The starting design is a 117-residue nanobody directed at a high-potential iron-sulfur protein from Verrucomicrobiota. All structures and binding effects described here are inferred by computation, not observed in experiments.

Target sequence: MNNRRQFLSRLVAGVPATMAGLAIAQTPPPPPVVKLEESDPVAMALGYKTDTTKVDSTKYPQHKPDQICADCALLTGAVKDGYAPCSAFGNKLVTEKGWCSVYVKRPEPAK

Starting nanobody: EVQLVESGGGLVQPGGSLRLSCAASGGTETRYVLGWFRQAPGKEREFVAAIEIGGDDTAYADSVKGRFTISADNSKNTAYLQMNSLKPEDTAVYYCAKFDSNYNEDWGQGTLVTVSS

In silico complex, binder last:
């Protein structure tokens, strides 16, 4: 539940026939909104820091100081009150100035 | 509407290889990110790899680095995941996901990869 956002709710189970056309019975509840802690096992596995300046560049030589969660492509919502949901962590909230080892810069819209 | 079509899953022995494909259609942006996630039975879904379409950025989870390679054919809006040296712990449903510049996420239906003797 925590690592998914409702996209499995489209399942149609057998033929409760007329119910298959409504899909509403298959919608899972939304996951809880939680802040990601650096101590979270997935956060530790991906080297998440709430402040990019605290990243150990010896362990993560790909890290650059201008990389922050706020401009990561894996965000699924804009920053609000210093936090944003990140798909790498089941849409748990990461800090805008944070970083993790799977950072990918968000592309700018085409002109 | 964005559509993601995954292919390439199957049964393979340990040490074997598979190549997954994810073709994206229906979007309006020429630059976006395609990513692979996987979910093993009883576990939470986890990030595997991502690549920027229209650019050159890639990212890999540490558990697959050196064994998996993500690549893209920008003219086909397609990402590929070459999976080498497969292990039983790589057994999972692999999902393709698309991330655009407006925080939208779109997901494929998944393709099963089974690594077993």
């Amino acid at each position: 539940m925590n690592n998914r956002r409702q996209f499995l709710s489209r399942l149609v189970a057998g033929v409760p026939a007329t119910m298959a056309g409504l899909a509403i019975a298959q919608t899972p509840p939304p996951p809880p909104v939680v802040k990601l802690e650096e101590s979270d096992p997935v956060a530790m596995a991906l080297g998440y820091k709430t402040d990019t300046t605290k990243v150990d560049s010896t362990k993560y030589p790909q890290h650059k100081p201008d990389q922050i969660c706020a401009d990561c492509a894996l965000l699924t919502g804009a920053v609000k009150d210093g936090y944003a949901p990140c798909s790498a962590f089941g849409n748990k909230l990461v800090t805008e100035k944070g970083w993790c080892s799977v950072y990918v810069k968000r592309p700018e819209p085409a002109k | 509407e964005v559509q993601l079509v995954e292919s390439g899953g199957g049964l393979v022995q340990p040490g074997g290889s598979l190549r997954l494909s994810c073709a994206a259609s229906g979007g309006t942006e020429t630059r976006y990110v395609l990513g692979w996630f996987r979910q093993a039975p009883g576990k939470e879904r986890e990030f595997v790899a991502a690549i920027e379409i229209g650019g050159d950025d890639t990212a890999y989870a540490d558990s697959v680095k050196g064994r998996f390679t993500i690549s893209a054919d920008n003219s086909k809006n397609t990402a590929y995941l070459q999976m080498n040296s497969l292990k039983p712990e790589d057994t999972a449903v692999y999902y393709c996901a698309k991330f655009d510049s407006n925080y939208n996420e779109d997901w494929g239906q998944g393709t099963l990869v089974t690594v077993s003797s």

Residues are numbered sequentially along each chain, not by an antibody scheme. The nanobody sits mainly on target loops. In CDR3, its Y103 lies along target L75, T76, G77 and A78, and both contacts and hydrogen-bonds to target R106. Binder F99 rests on L74 and S87, binder S101 on P109, and binder E105 meets T76 and forms a salt bridge with R5.

From the framework, F37 contacts target S87, and F47 covers L74 and V102. V33 in CDR1 meets target A73 and P107, and A59 in CDR2 meets V102. Each mutant is built on the current lead, initially this design, and compared with it.

## Mutant 1: T30S and D57I

Binder T30, in CDR1, only grazes target A110, and D57, in CDR2, brushes V104 and K105. With both swaps, the predicted grip on the target is looser than before, so neither is kept.

The nanobody adopts a different pose, with I57 against target V42 and F89 and no lasting contact from S30. The new hydrophobic side chain may favor a poorer docking arrangement, though the two swaps are not separated here.

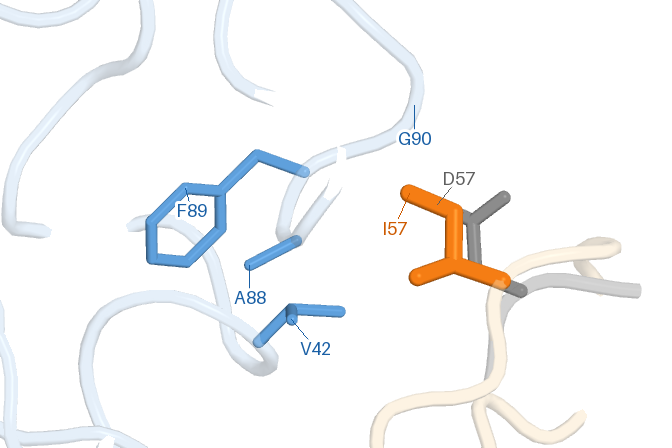
D57I near target V42 and F89, with the old binder laid onto the new pose; the old side chain is gray, the new one orange and target residues blue. Throughout, dashed lines are the polar contacts of just the one model drawn; the discussion ignores those that don't recur across predictions.

## Mutant 2: R31N and S101D

Binder R31, in CDR1, lightly touches target P107 and E108, while binder S101 rests on P109. The nanobody bearing both swaps is predicted to engage the target about as tightly as the current lead, which stays.

N31 and D101 keep the same neighbors, although binder V33 loses P107. This edge of the interface seems to tolerate modest polar replacements.

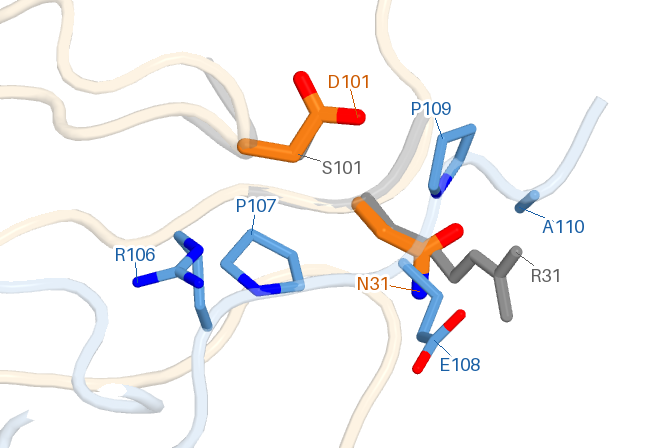
R31N and S101D beside target R106 through A110.

## Mutant 3: R31H

Histidine replaces the binder arginine that skims target P107 and E108. Carrying R31H, the nanobody is essentially unchanged in computed binding, and the swap is not adopted.

H31 retains only a faint contact with P107. The arginine's positive charge near E108 apparently contributes little.

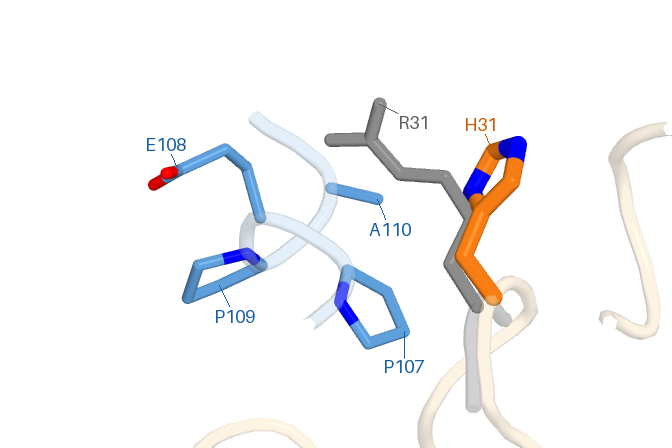
R31H beside target P107 through A110.

## Mutant 4: V33R

Binder V33 nestles against target A73 and P107. The V33R mutant's predicted grip is far looser than before, and it is dropped.

No reliable pose emerges. A long, charged side chain probably fits badly in a small nonpolar space.

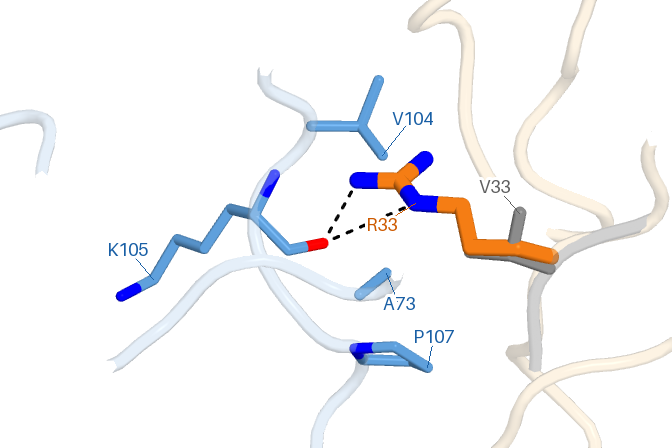
V33R with target A73, V104, K105 and P107.

## Mutant 5: Y103I

Binder Y103 spans target L75 through A78 and hydrogen-bonds to R106. The nanobody bearing Y103I is predicted to engage far less tightly than the current lead, so tyrosine stays.

The model cannot place this mutant with confidence. Isoleucine is hydrophobic but lacks the broad ring and the hydroxyl, either of which may be needed here.

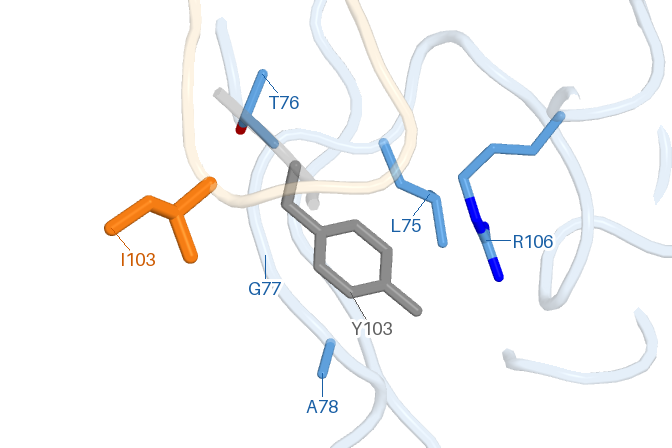
Y103I laid onto the earlier design's pose, with target L75 through A78 and R106.

## Mutant 6: Y103E and E105L

These swaps replace the same binder tyrosine and nearby E105, which touches target T76 and pairs with R5. Carrying both, the nanobody is severely impaired in predicted binding, and the lead stands.

Again the pose is uncertain. Glutamate could in principle pair with target R106, but it offers no ring, and leucine cannot form a salt bridge. Given Y103I, losing the tyrosine may be explanation enough.

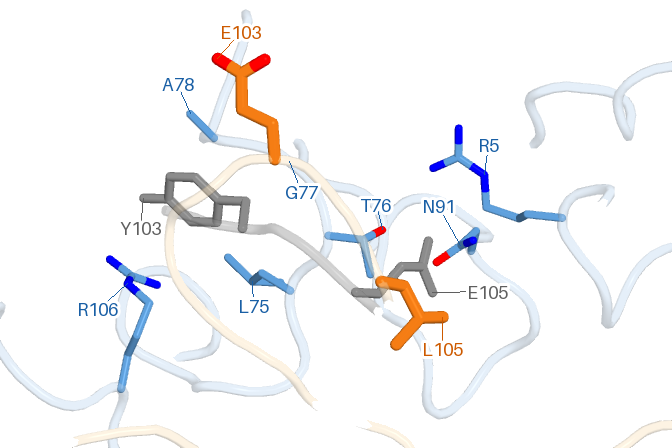
Y103E and E105L laid onto the earlier design's pose, with target R5, L75 through A78 and R106.

## Mutant 7: A59K

Binder A59, in CDR2, contacts only target V102. The A59K mutant's predicted grip is tighter than before, and it becomes the current lead.

K59 lies across target V102 and V104 and hydrogen-bonds to the backbone of target Y103. Lysine likely suits the spot because its hydrocarbon stem covers the valines while its amino tip reaches a polar partner.

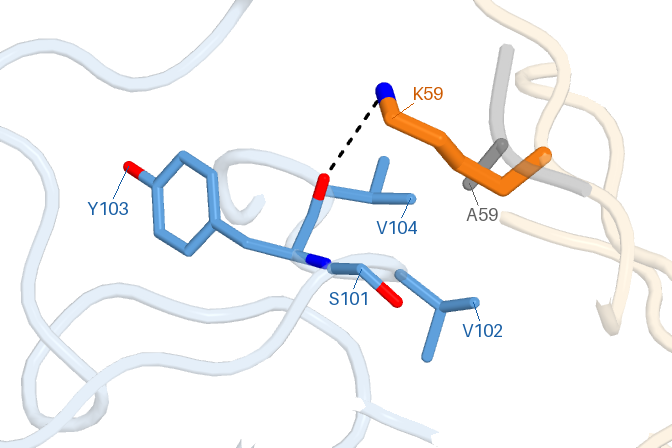
A59K beside target S101, V102, Y103 and V104.

## Mutant 8: D57Y

In the current lead, binder D57 just brushes target Y103 and V104. The nanobody bearing D57Y is predicted to engage far less tightly, and the swap is discarded.

Y57 finds no stable partner on the target. The contacts do not explain so large a loss, though the aspartate may help shape CDR2.

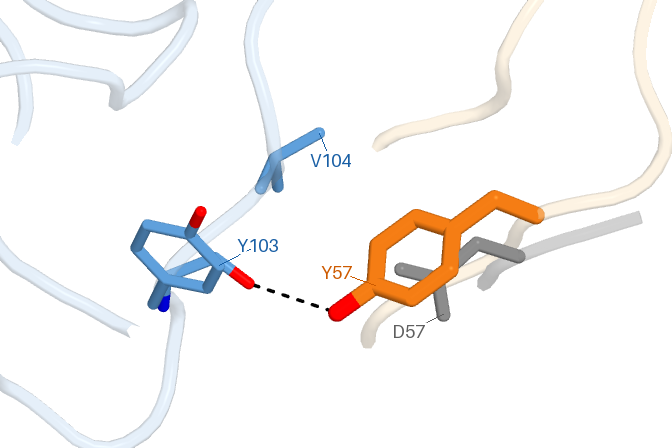
D57Y near target Y103 and V104.

## Mutant 9: R31S

Binder R31 still makes only glancing contact with target P107 and E108. Carrying R31S, the nanobody is improved in computed binding and takes over as the current lead.

S31 merely grazes P107, but binder S101 now settles against that proline too. Since asparagine and histidine brought no gain, serine's smaller size may be what lets the neighboring CDR3 approach.

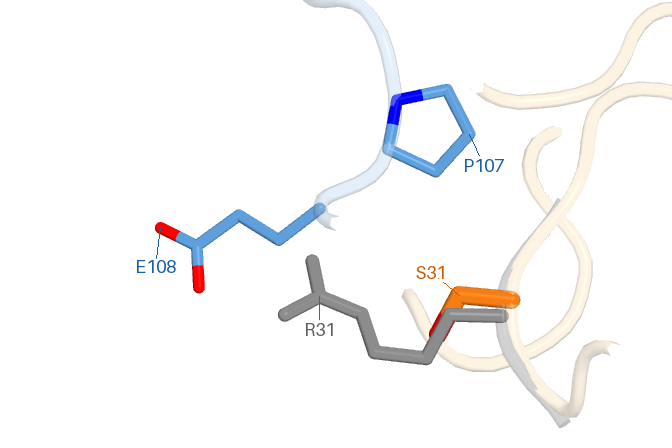
R31S near target P107 and E108.

## Mutant 10: V33L

Binder V33 now rests on target A73. The V33L mutant's predicted grip is looser than before, so valine stays.

L33 reaches target L74 and V104 as well as A73, but binder K59 loses both its packing and its backbone hydrogen bond with target Y103. The extra bulk seems to disturb a more valuable interaction nearby.

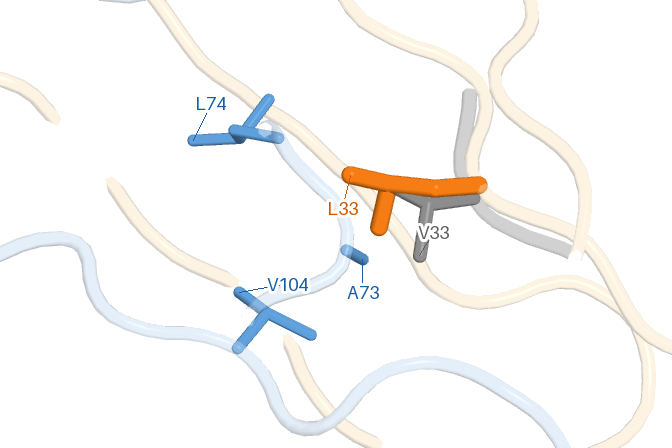
V33L with target A73, L74 and V104.

## Mutant 11: S101L and Y103R

Binder S101 sits against target P107 and P109, and binder Y103 bridges the L75 to A78 loop and R106. The nanobody bearing both swaps is predicted to engage far less tightly than the current lead and is set aside.

No dependable pose is found. Arginine removes the ring and may put a positive charge beside target R106. The leucine's own effect cannot be separated out.

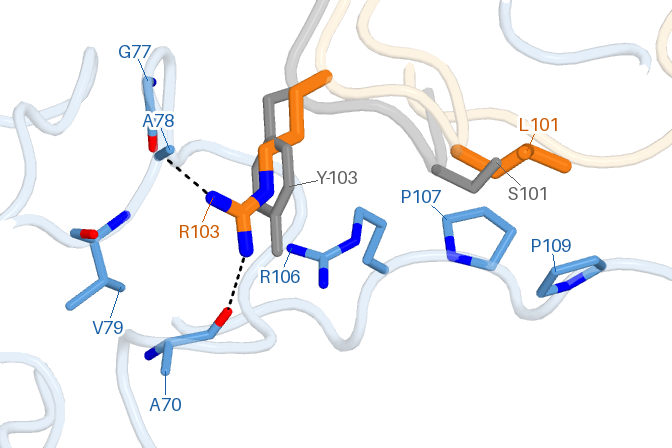
S101L and Y103R with target G77, A78, R106, P107 and P109.

## Mutant 12: S31G and F99V

Binder S31 skims target P107, while F99, in CDR3, presses on L74 and S87. Carrying both swaps, the nanobody is heavily impaired in predicted binding, and neither is retained.

Its placement is uncertain. Shrinking phenylalanine to valine plausibly leaves a gap over target L74, but glycine could also loosen CDR1.

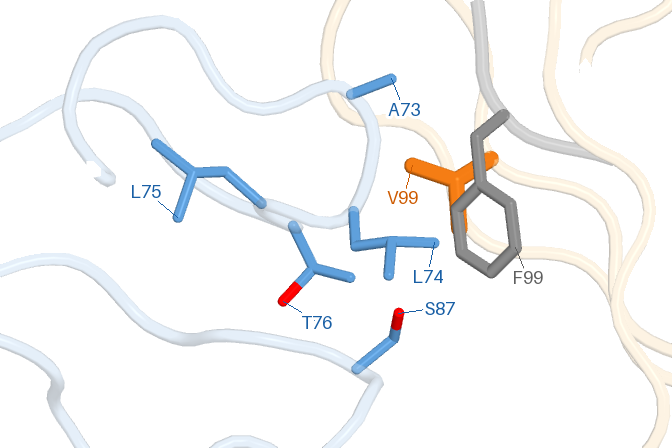
F99V with target A73 through T76 and S87.

## Mutant 13: D100G and E105D

In CDR3, binder D100 lightly touches target R106 and P107. Binder E105 contacts T76 and no longer shows its salt bridge in the current lead. The double mutant's predicted grip is tighter than before, making it the new lead.

G100 and D105 keep the same partners, while binder K59 stops packing against target Y103 and binder S101 leaves P107. These contacts do not account for the gain. CDR3 may adopt a more comfortable shape, but neither swap can be credited alone.

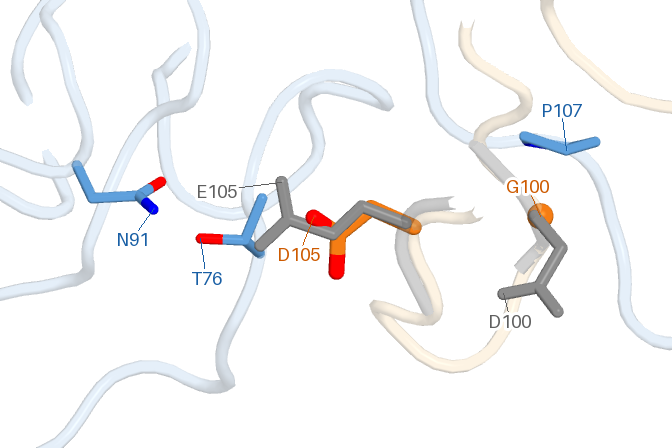
D100G and E105D with target T76, N91 and P107.

## Mutant 14: T30S

Binder T30 has no persistent target contact in the current lead. The nanobody bearing T30S is predicted to engage about as tightly, and threonine stays.

S30 likewise holds no contact. This points to D57I as the likelier cause of the loss in mutant 1, although the background has since changed.

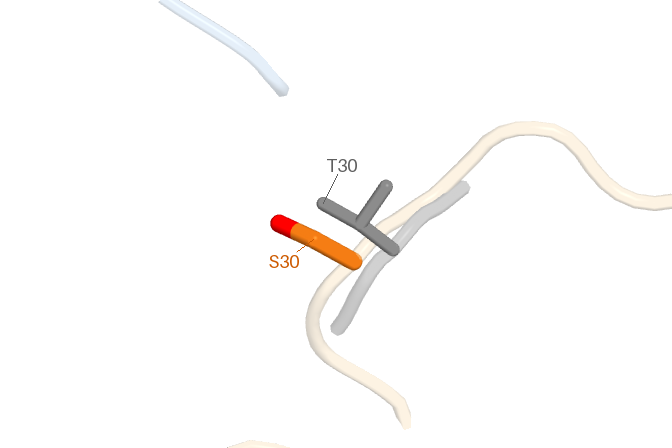
T30S, with no target residue close enough to be drawn.

## Mutant 15: S31I

Binder S31 is in slight contact with target P107. Carrying S31I, the nanobody is greatly impaired in computed binding, so serine remains.

I31 sits more fully against P107, yet that does not help. Larger polar residues were tolerated here, so the problem may be branching or hydrophobicity rather than size alone.

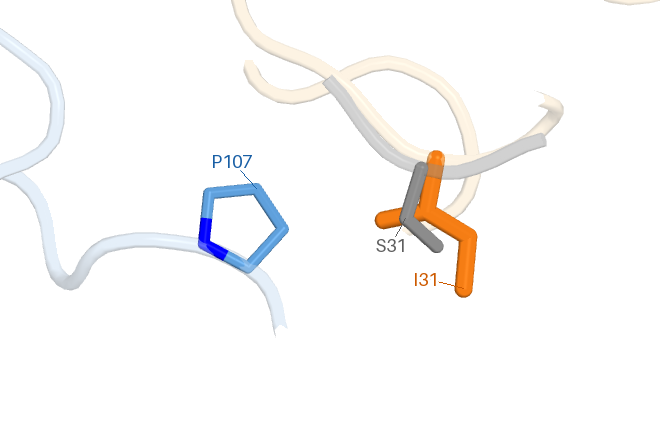
S31I beside target P107.

## Mutant 16: K59L

Binder K59 covers target V102 and V104 and hydrogen-bonds to the backbone of target Y103. The K59L mutant's predicted grip is far looser than before, and the lead is unchanged.

L59 still contacts both valines but cannot make the hydrogen bond. Nonpolar coverage alone appears insufficient.

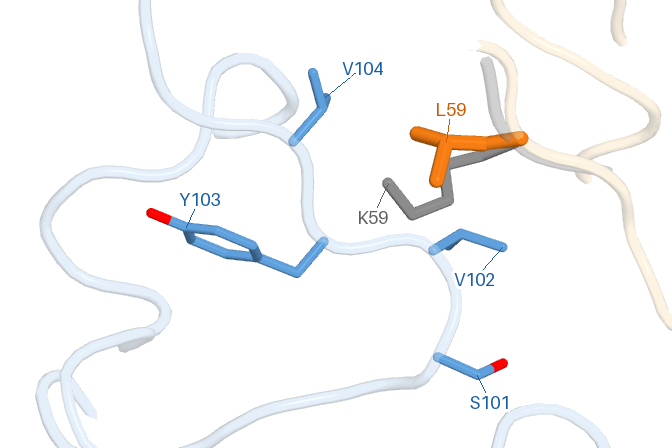
K59L beside target S101 through V104.

## Mutant 17: K59A

This swap restores alanine in place of the binder lysine that reaches target V102, V104 and the Y103 backbone. The nanobody bearing K59A is predicted to engage less tightly than the current lead, so lysine stays.

A59 touches only V102, mirroring mutant 7. Its penalty is milder than leucine's, perhaps because a bulky nonpolar group crowds the target backbone without bonding to it.

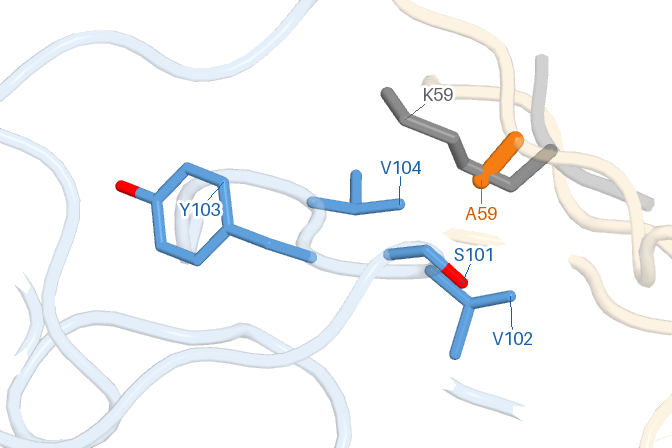
K59A beside target S101 through V104.

## The resulting design

The best design overall is mutant 13, which carries R31S, A59K, D100G and E105D. Its predicted binding is far better than that of the starting design, and its interface is modelled with confidence.

Final nanobody: EVQLVESGGGLVQPGGSLRLSCAASGGTETSYVLGWFRQAPGKEREFVAAIEIGGDDTKYADSVKGRFTISADNSKNTAYLQMNSLKPEDTAVYYCAKFGSNYNDDWGQGTLVTVSS

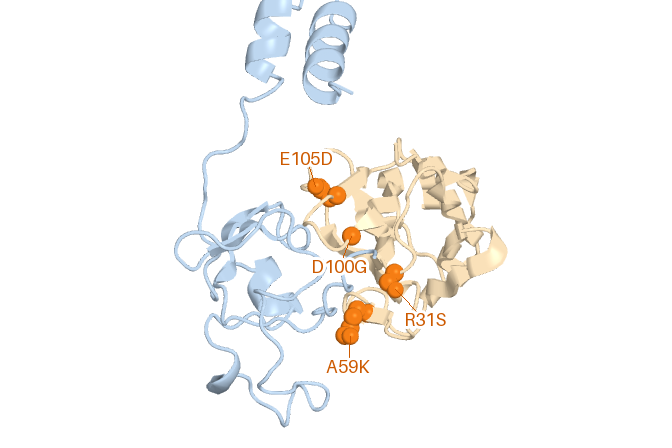
The whole final complex, with the target pale blue, the binder pale orange and side chains that differ from the start as orange spheres.

## What the target wants

The predictions favor a tyrosine at binder position 103, lying along target L75 through A78 and hydrogen-bonding to R106. Binder F37, F47 and F99 provide aromatic cover for the patch formed by target L74, S87, A88 and V102, although F37 and F47 were never varied and F99 only in a pair. Position 59 favors lysine, which both covers target V102 and V104 and reaches the backbone of target Y103.

Elsewhere the models prefer compact binder residues: valine at 33 against target A73, serine at 31 near P107, and G100 together with D105, the latter on T76. Binder position 101, against P109, appears to accept serine or aspartate, and position 30 either threonine or serine.

The predictions argue against replacing binder Y103, enlarging V33, putting isoleucine at 31 or leucine at 59, and trading D57 for a bulky hydrophobic residue. Added hydrophobic contact alone is not expected to tighten binding here.